User: The target is a cytochrome c domain-containing protein from Nitrospirota.

Target sequence: MKCPSLYVLCMLTTVYCLVMSSPSLAANERNLVRGKKLYEKYCLACHGPQGRGDGARQFDPPVADLTSSDVLLKPDSRLLKSIHDGRPNTAMDAWKSKLSDEAIRDVLAHVLTFPR

Starting minibinder: SPLWEMSAMIRKIIQKFEQGVEIFKSSLAATKAAYKKSKSKASKKELAMMIEGYKELIKIYKGIIKSLKKMFRKVDRMIEREAAAQ

Predicted starting complex, target first:
């Protein structure tokens, strides 16, 4: 491999290392206790107590299994957007009018703790 | 469970590489804009090298993400087999 410029490569890797290894300058802590409480209040009826899509209400199309690899491999931003905006043509309504952005993050943090 | 911990770790690593891709895409866009506005022949050459560097980093990271997702799915199947054996 030809090295186009060691200086350019070093600058790009240095910028990456500073950004990726930097502790968040904005503390992005998620409150798991609040996330659990909000999940139980708003999400459990459809998604079930461990997120398996086996809640008391069933829909067509079926409620997502939040422990599946299809869900877990989506970027966090996509998962947050699904809660925020809802999913068209499904029973998953938008939550942006009922939950703050931080509350939505806390719910997602709880969802990501579900055993599989 | 060690498999759950491994699965969670792989997912966190995937999320970090996804964030890296987004940063490189943003830097690429800014560098392309600077290239378009530059009138200096020397500056355009340096910016073109940076553009190619960012493109290559994005390509590498996407390949790593693809491999990590395959690993995540393998670990997921191990978790399922372990649960079924109980």
């Amino acid at each position: 491999m030809k090295c186009p410029s060691l200086y350019v490569l070093c600058m790009l890797t240095t910028v990456y290392c500073l950004v990726m290894s930097s502790p968040s300058l904005a503390a992005n802590e998620r409150n798991l206790v609040r996330g659990k409480k909000l999940y139980e209040k708003y999400c459990l009826a459809c998604h079930g107590p461990q997120g398996r899509g086996d809640g008391a209400r069933q829909f067509d199309p079926p409620v997502a299994d939040l422990t599946s690899s299809d869900v877990l491999l989506k970027p966090d931003s996509r998962l947050l957007k699904s809660i925020h905006d809802g999913r068209p043509n499904t029973a998953m309504d938008a939550w942006k009018s009922k939950l703050s952005d931080e509350a939505i993050r806390d719910v997602l943090a709880h969802v990501l703790t579900f055993p599989r | 469970s060690p498999l759950w911990e491994m699965s969670a770790m792989i997912r966190k690593i995937i999320q970090k590489f996804e964030q890296g891709v987004e940063i490189f895409k943003s830097s690429l866009a800014a560098t392309k804009a600077a290239y378009k506005k530059s009138k200096s022949k020397a500056s355009k050459k340096e910016l073109a090298m940076m553009i190619e560097g960012y493109k290559e980093l994005i390509k590498i990271y996407k390949g790593i993400i693809k491999s990590l997702k395959k690993m995540f799915r393998k670990v997921d199947r191990m978790i399922e087999r372990e649960a079924a054996a109980q």

Model: Every structure and effect described here comes from a structure prediction model, and no binding has been measured.

User: With the starting design as the reference, what does p.Ser7Trp do? Ser7, in the binder's first helix, hydrogen bonds to target Arg116.

Model: This candidate scores far below the reference, and the model cannot place it on the target with confidence. Tryptophan removes the hydroxyl and probably needs much more room than this spot offers.

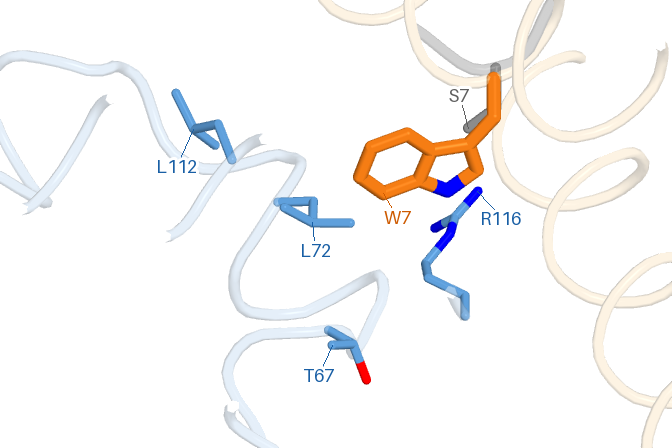
Binder p.Ser7Trp, overlaid on the reference pose near target Thr67, Leu72, Leu112 and Arg116, with the old side chain gray, the new one orange and target residues blue. Dashes in these pictures mark polar contacts in a single prediction; the text goes by what most predictions agree on, which may be fewer bonds.

User: What about p.Gln15Gly with p.Phe72Met? In the first helix, Gln15 hydrogen bonds to the backbone of target Lys74 and Asp76 and rests against Pro75 and Asp76. In the second, Phe72 covers target Ser69, Leu72 and Leu73.

Model: The pair is predicted to be very harmful. No reliable binding arrangement emerges. Glycine gives up the side-chain hydrogen bonds and tends to loosen helices, while methionine lacks the broad aromatic face, so either could be responsible.

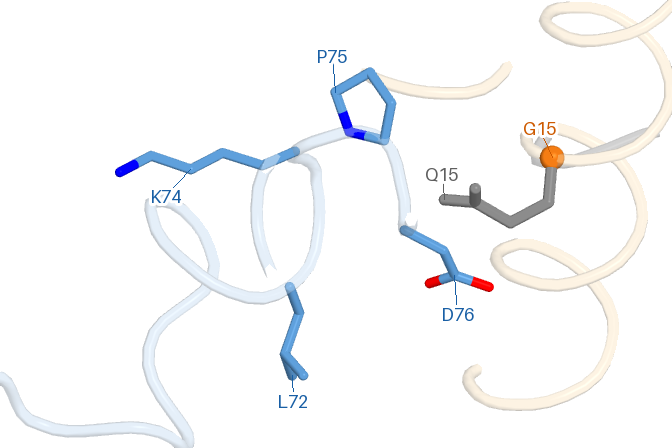
Binder p.Gln15Gly, overlaid on the reference pose beside target Leu72, Lys74, Pro75 and Asp76.

User: Phe24, in the binder's first helix, has no consistent target contact. How does p.Phe24Trp fare?

Model: It scores about level with the reference and is not kept. The tryptophan grazes target Met11, and binder Trp4 gains a hydrogen bond to the backbone of target Phe114. There seems to be room for a larger ring, but little reward.

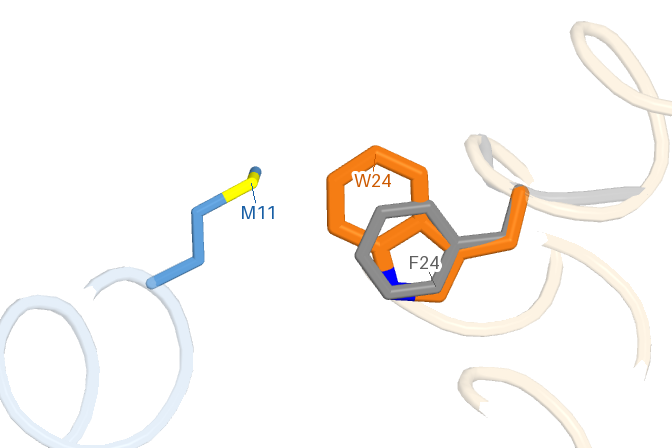
Binder p.Phe24Trp near target Met11, with the reference overlaid on the new pose.

User: And p.Arg11His? This first-helix arginine forms a salt bridge with target Asp76, hydrogen bonds to the backbone of Leu72, and lies against Leu72 and Leu112.

Model: The candidate scores far below the reference. Its placement becomes uncertain. Histidine is shorter and mostly uncharged, so it probably cannot serve both the acid and the backbone as arginine does.

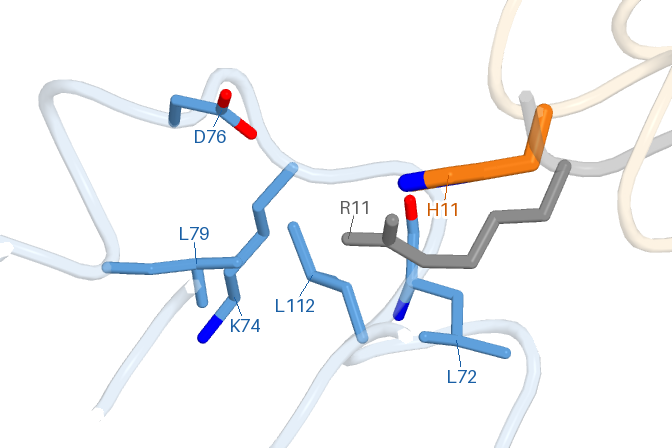
Binder p.Arg11His among target Leu72, Lys74, Asp76, Leu79 and Leu112.

User: How does p.Arg11Tyr do against those same target partners, Leu72, Asp76 and Leu112?

Model: It too is predicted to be very harmful, and leaves no dependable pose. Tyrosine offers bulk and a hydroxyl but no positive charge. Both replacements suggest that this site needs arginine's combination of charge and flexible reach.

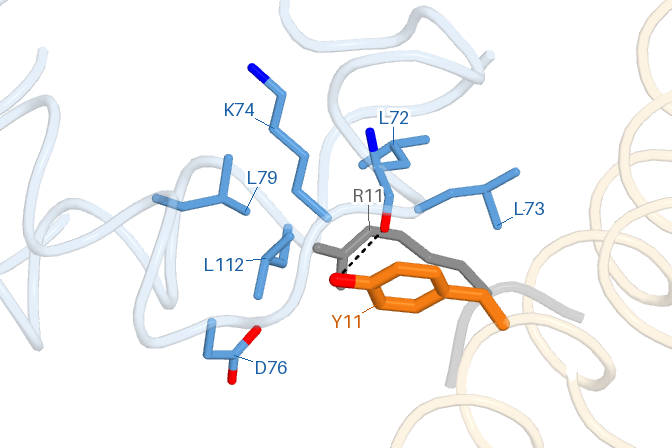
Binder p.Arg11Tyr with target residues including Leu72, Asp76 and Leu112.

User: Leu57, in the binder's second helix, sits against target Leu12. What happens with p.Leu57Asn?

Model: That scores below the reference. The asparagine holds no lasting contact, and the binder shifts on the target. A polar amide is likely a poor partner for this greasy target helix.

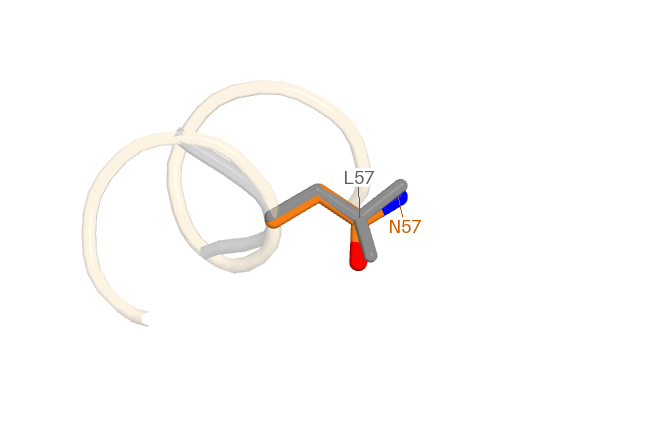
Binder p.Leu57Asn, with the reference overlaid on the new pose and no target residue close enough to draw.

User: What about p.Ile23Val, at a first-helix position with no regular target partner?

Model: It is predicted to be harmless, though with no gain the reference stays. Valine finds no partner either, so the missing methyl group apparently matters little.

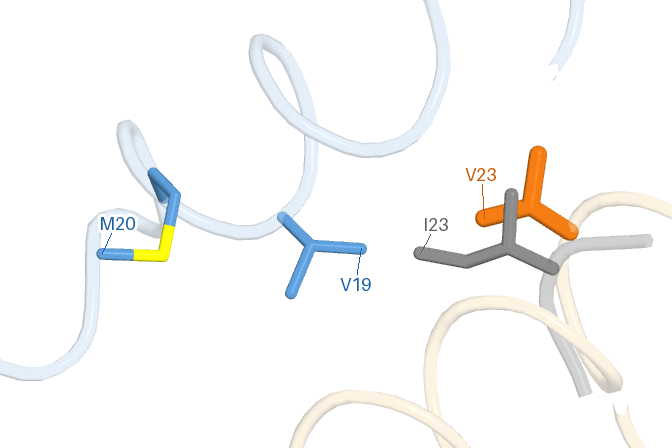
Binder p.Ile23Val near target Val19 and Met20.

User: Its binder neighbor Glu22 also lacks a stable target contact. What does p.Glu22Lys do?

Model: This candidate scores far below the reference, and the model settles on no trustworthy pose. The contacts do not explain this. Reversing a charge might disturb an already lysine-rich binder, but that is conjecture.

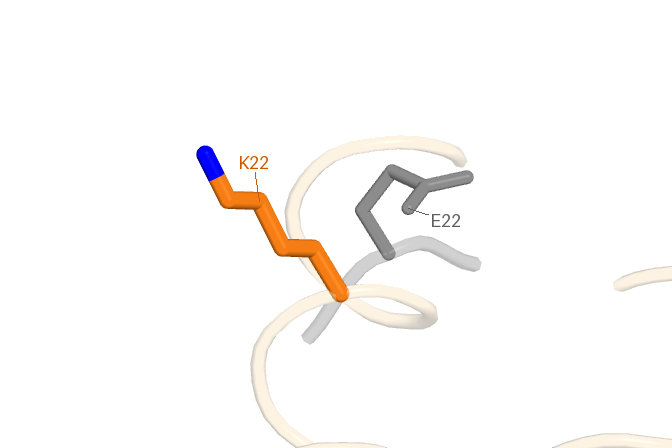
Binder p.Glu22Lys, with no target residue near enough to show.

User: How about p.Gln15Arg, replacing the glutamine that hydrogen bonds to the target backbone on either side of Pro75?

Model: The mutation is predicted to be harmful. The binder's position is no longer well defined. Arginine can donate hydrogen bonds, but it is longer and cannot accept them as an amide does, which may spoil the fit.

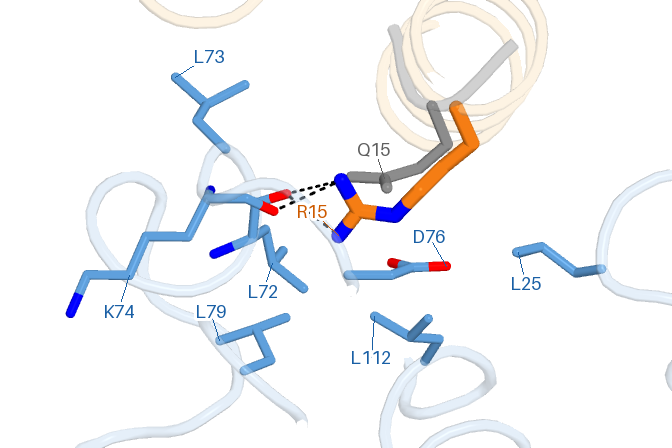
Binder p.Gln15Arg with target residues including Leu72, Lys74 and Asp76.

User: Back at binder Ile23, with no persistent target contact, what does p.Ile23Glu give?

Model: It scores about the same as the reference and is not carried forward. Glutamate does not engage the target, and binder Leu57 loses its contact with target Leu12. Position 23 seems tolerant, accepting both valine and an acid.

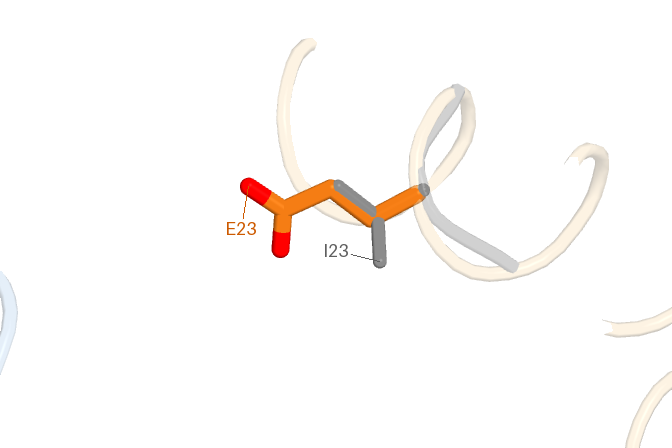
Binder p.Ile23Glu, with the reference overlaid on the new pose and no target residue within drawing range.

User: What about p.Gln19Leu in the first helix together with p.Glu56Ile in the second? Neither original residue touches the target consistently.

Model: Together they score above the reference, and this candidate takes its place. Neither new side chain makes a firm contact, although binder Glu22 gains a hydrogen bond to target Ser77. A less polar surface may suit the hydrophobic target helix, but the contacts give no clear explanation, and this comparison cannot separate the two mutations.

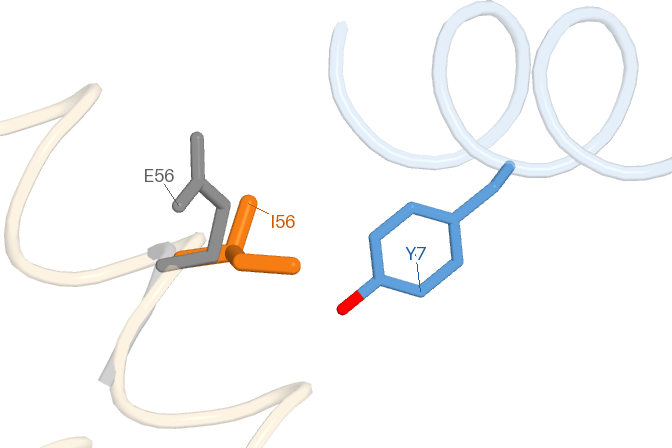
Binder p.Glu56Ile near target Tyr7, with the previous reference overlaid on the new pose.

User: In this reference, first-helix Glu18 leans on target Pro75. How does p.Glu18Phe fare?

Model: It is predicted to be helpful and joins the reference. The ring spreads across target Leu73, Lys74 and Pro75, while the bond from binder Glu22 to target Ser77 disappears. An aromatic face probably suits proline and its neighbors better than a carboxylate does.

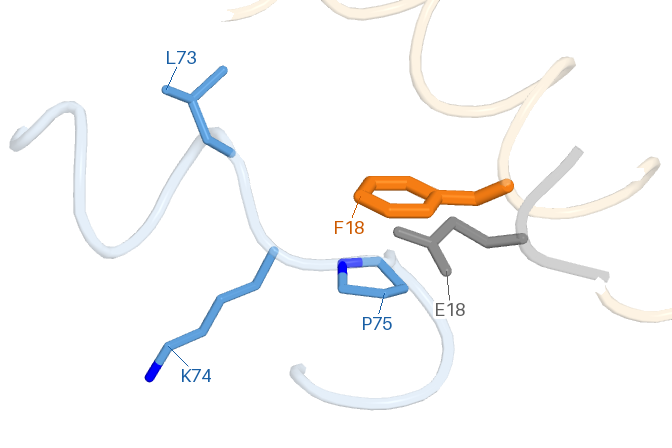
Binder p.Glu18Phe beside target Leu73, Lys74 and Pro75.

User: And p.Ile14Tyr with p.Lys16Ser, both in the first helix? Ile14 just brushes target Leu73, and Lys16 lies against target Met20.

Model: The combination scores far below the reference. Binder Tyr14 contacts target Leu73 and hydrogen bonds to its backbone, while binder Ser16 only skims target Val19 and Ser22. The pose moves, with binder Asp76 gaining a hydrogen bond to target Ser69 and binder Phe18 losing target Lys74. The new bonds may come at the cost of overall fit, though neither mutation can be blamed alone.

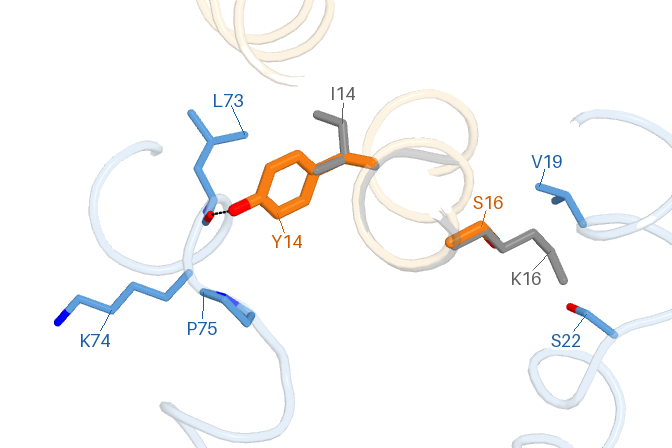
Binder p.Lys16Ser and p.Ile14Tyr near target Val19, Ser22 and Leu73 to Pro75, with the reference overlaid on the new pose.

User: What does p.Phe18Tyr do to the ring that covers target Leu73, Lys74 and Pro75?

Model: The swap is predicted to be harmless but no improvement, so phenylalanine stays. Tyrosine still lies on target Lys74 and Pro75 and hydrogen bonds to the backbone of Leu73. Binder Met50 also picks up target Tyr7, and binder Tyr54 and Leu57 pick up target Met11. The shared ring appears to matter more than the hydroxyl.

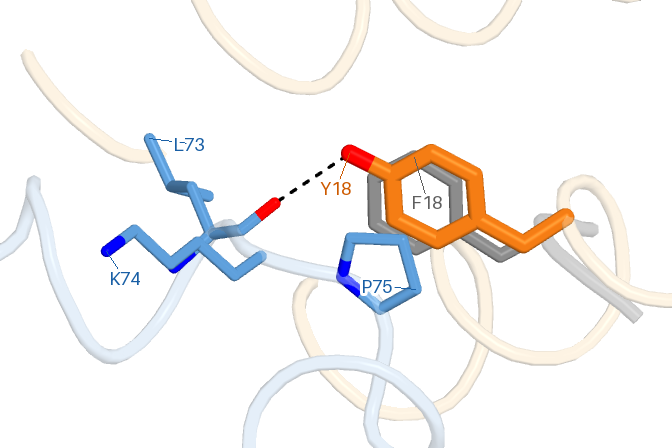
Binder p.Phe18Tyr next to target Leu73, Lys74 and Pro75.

User: Glu80, late in the binder's second helix, has no settled target contact. What about p.Glu80Arg?

Model: This candidate scores above the reference and replaces it. The arginine hydrogen bonds to the backbone of target Thr67 and lies against target Arg116. Binder Trp4 gains contact with target Thr113 and a hydrogen bond to the Phe114 backbone, and binder Tyr54 meets target Met11. These additions seem to outweigh the nearby positive charge of target Arg52.

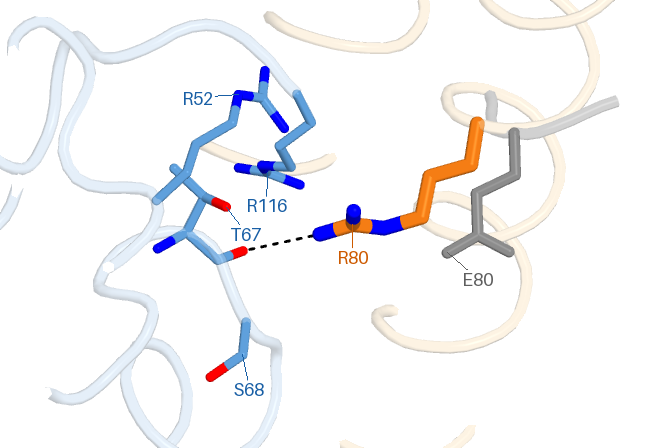
Binder p.Glu80Arg among target Arg52, Thr67, Ser68 and Arg116.

User: How does p.Gln15Arg behave in this background? The glutamine still bonds to the backbone of target Lys74 and Asp76 and touches Pro75.

Model: Here it is predicted to be very harmful. The arginine contacts target Asp76 and forms a salt bridge with it, but the backbone hydrogen bonds vanish. Binder Arg11 gains contact with target Leu72, while binder Trp4 loses target Thr113 and Phe114, and binder Phe18 loses target Lys74. A salt bridge apparently cannot replace the amide's match to the backbone.

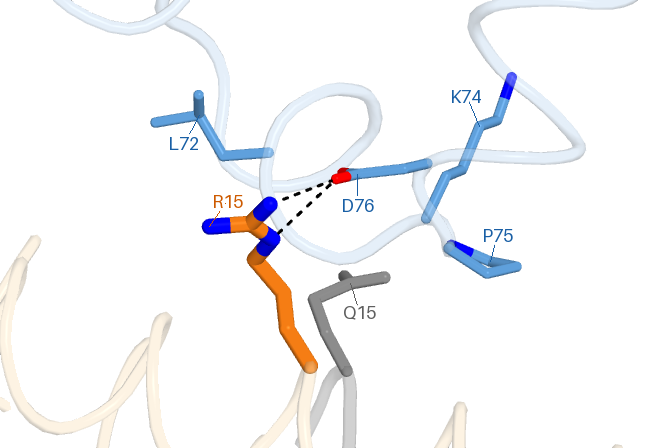
Binder p.Gln15Arg beside target Leu72, Lys74, Pro75 and Asp76.

User: Binder Leu19 has no sustained target contact. What if p.Leu19Gln restores the starting residue?

Model: It scores on a par with the reference, which keeps leucine. The glutamine lightly touches target Val19, and binder Phe17 loses contact with target Met20. This suggests that p.Glu56Ile supplies most of the earlier pair's benefit, although the background now differs.

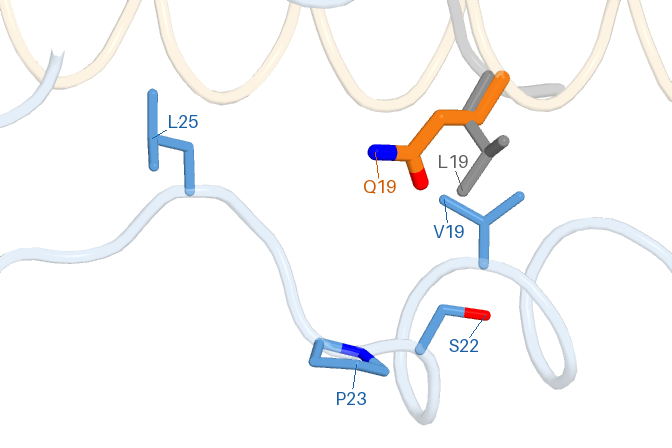
Binder p.Leu19Gln near target Val19, Ser22, Pro23 and Leu25.

User: What about p.Trp4Tyr with p.Phe18Arg in the first helix? Trp4 touches target Thr113 and bonds to the Phe114 backbone, while binder Phe18 rests on target Lys74 and Pro75.

Model: This candidate scores far below the reference and has no convincing pose. Tyrosine may fail to reproduce the indole's hydrogen bond, and arginine puts a positive charge beside target Lys74 in place of a ring. Either or both could account for the drop.

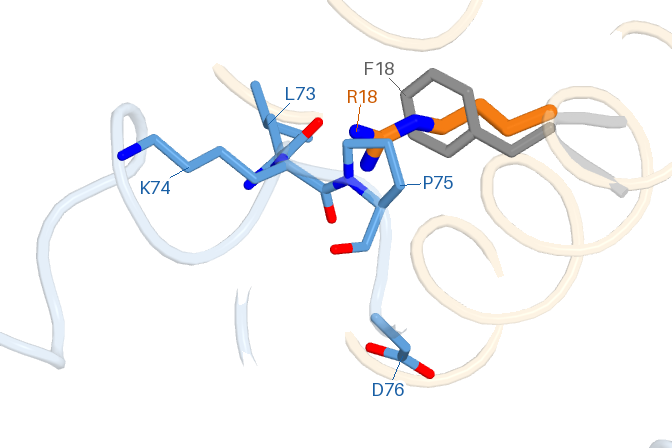
Binder p.Phe18Arg, overlaid on the reference pose near target Leu73, Lys74, Pro75 and Asp76.

User: Which design is best overall, and what does this target want from a binder?

Model: The best carries p.Glu18Phe, p.Gln19Leu, p.Glu56Ile and p.Glu80Arg. It scores far above the start, and its interface is predicted with confidence.

Its sequence: SPLWEMSAMIRKIIQKFFLGVEIFKSSLAATKAAYKKSKSKASKKELAMMIEGYKILIKIYKGIIKSLKKMFRKVDRMIRREAAAQ

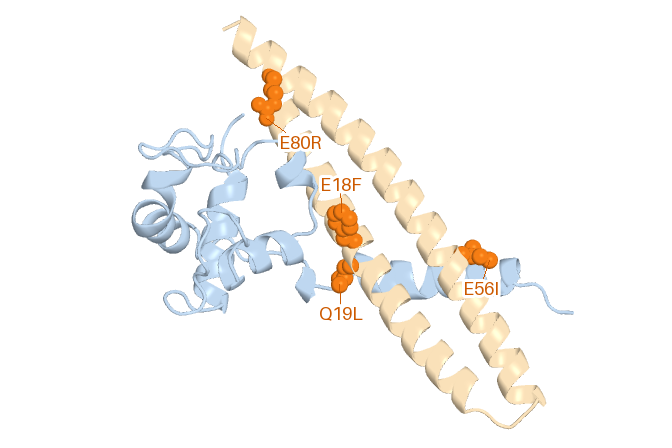
The whole final complex, with the target pale blue, the binder pale orange and side chains that differ from the start as orange spheres.

The predictions favor precise polar contacts along target Leu72 to Asp76. Binder position 11 calls for arginine, which pairs with the acid and reaches the backbone, and position 15 for glutamine, which bonds to the backbone around target Pro75. An aromatic ring at binder position 18, phenylalanine or tyrosine, covers that proline, while binder Phe72 lies over target Ser69, Leu72 and Leu73.

Target Arg116 is met by a hydrogen bond from binder Ser7, a salt bridge from binder Asp76, and the side chains of binder Ile79 and Arg80. Arginine is favored over glutamate at position 80, where it reaches the backbone of target Thr67. Nearby, binder Trp4 engages target Thr113 and Phe114, though it and binder Phe72 are varied only alongside other mutations.

Along the target helix from Tyr7 to Met20, the predictions favor nonpolar partners, notably binder Leu57 and probably Ile56, which touches target Val8 in the final model. Binder Phe17, Phe24, Met50, Tyr54 and Tyr61 extend that surface, and positions 19 and 23 appear tolerant.

The predictions argue against tryptophan at binder position 7, histidine or tyrosine at 11, arginine at 15 and asparagine at 57. They also disfavor lysine at 22, a reminder that a position without a clear target contact is not always free to change.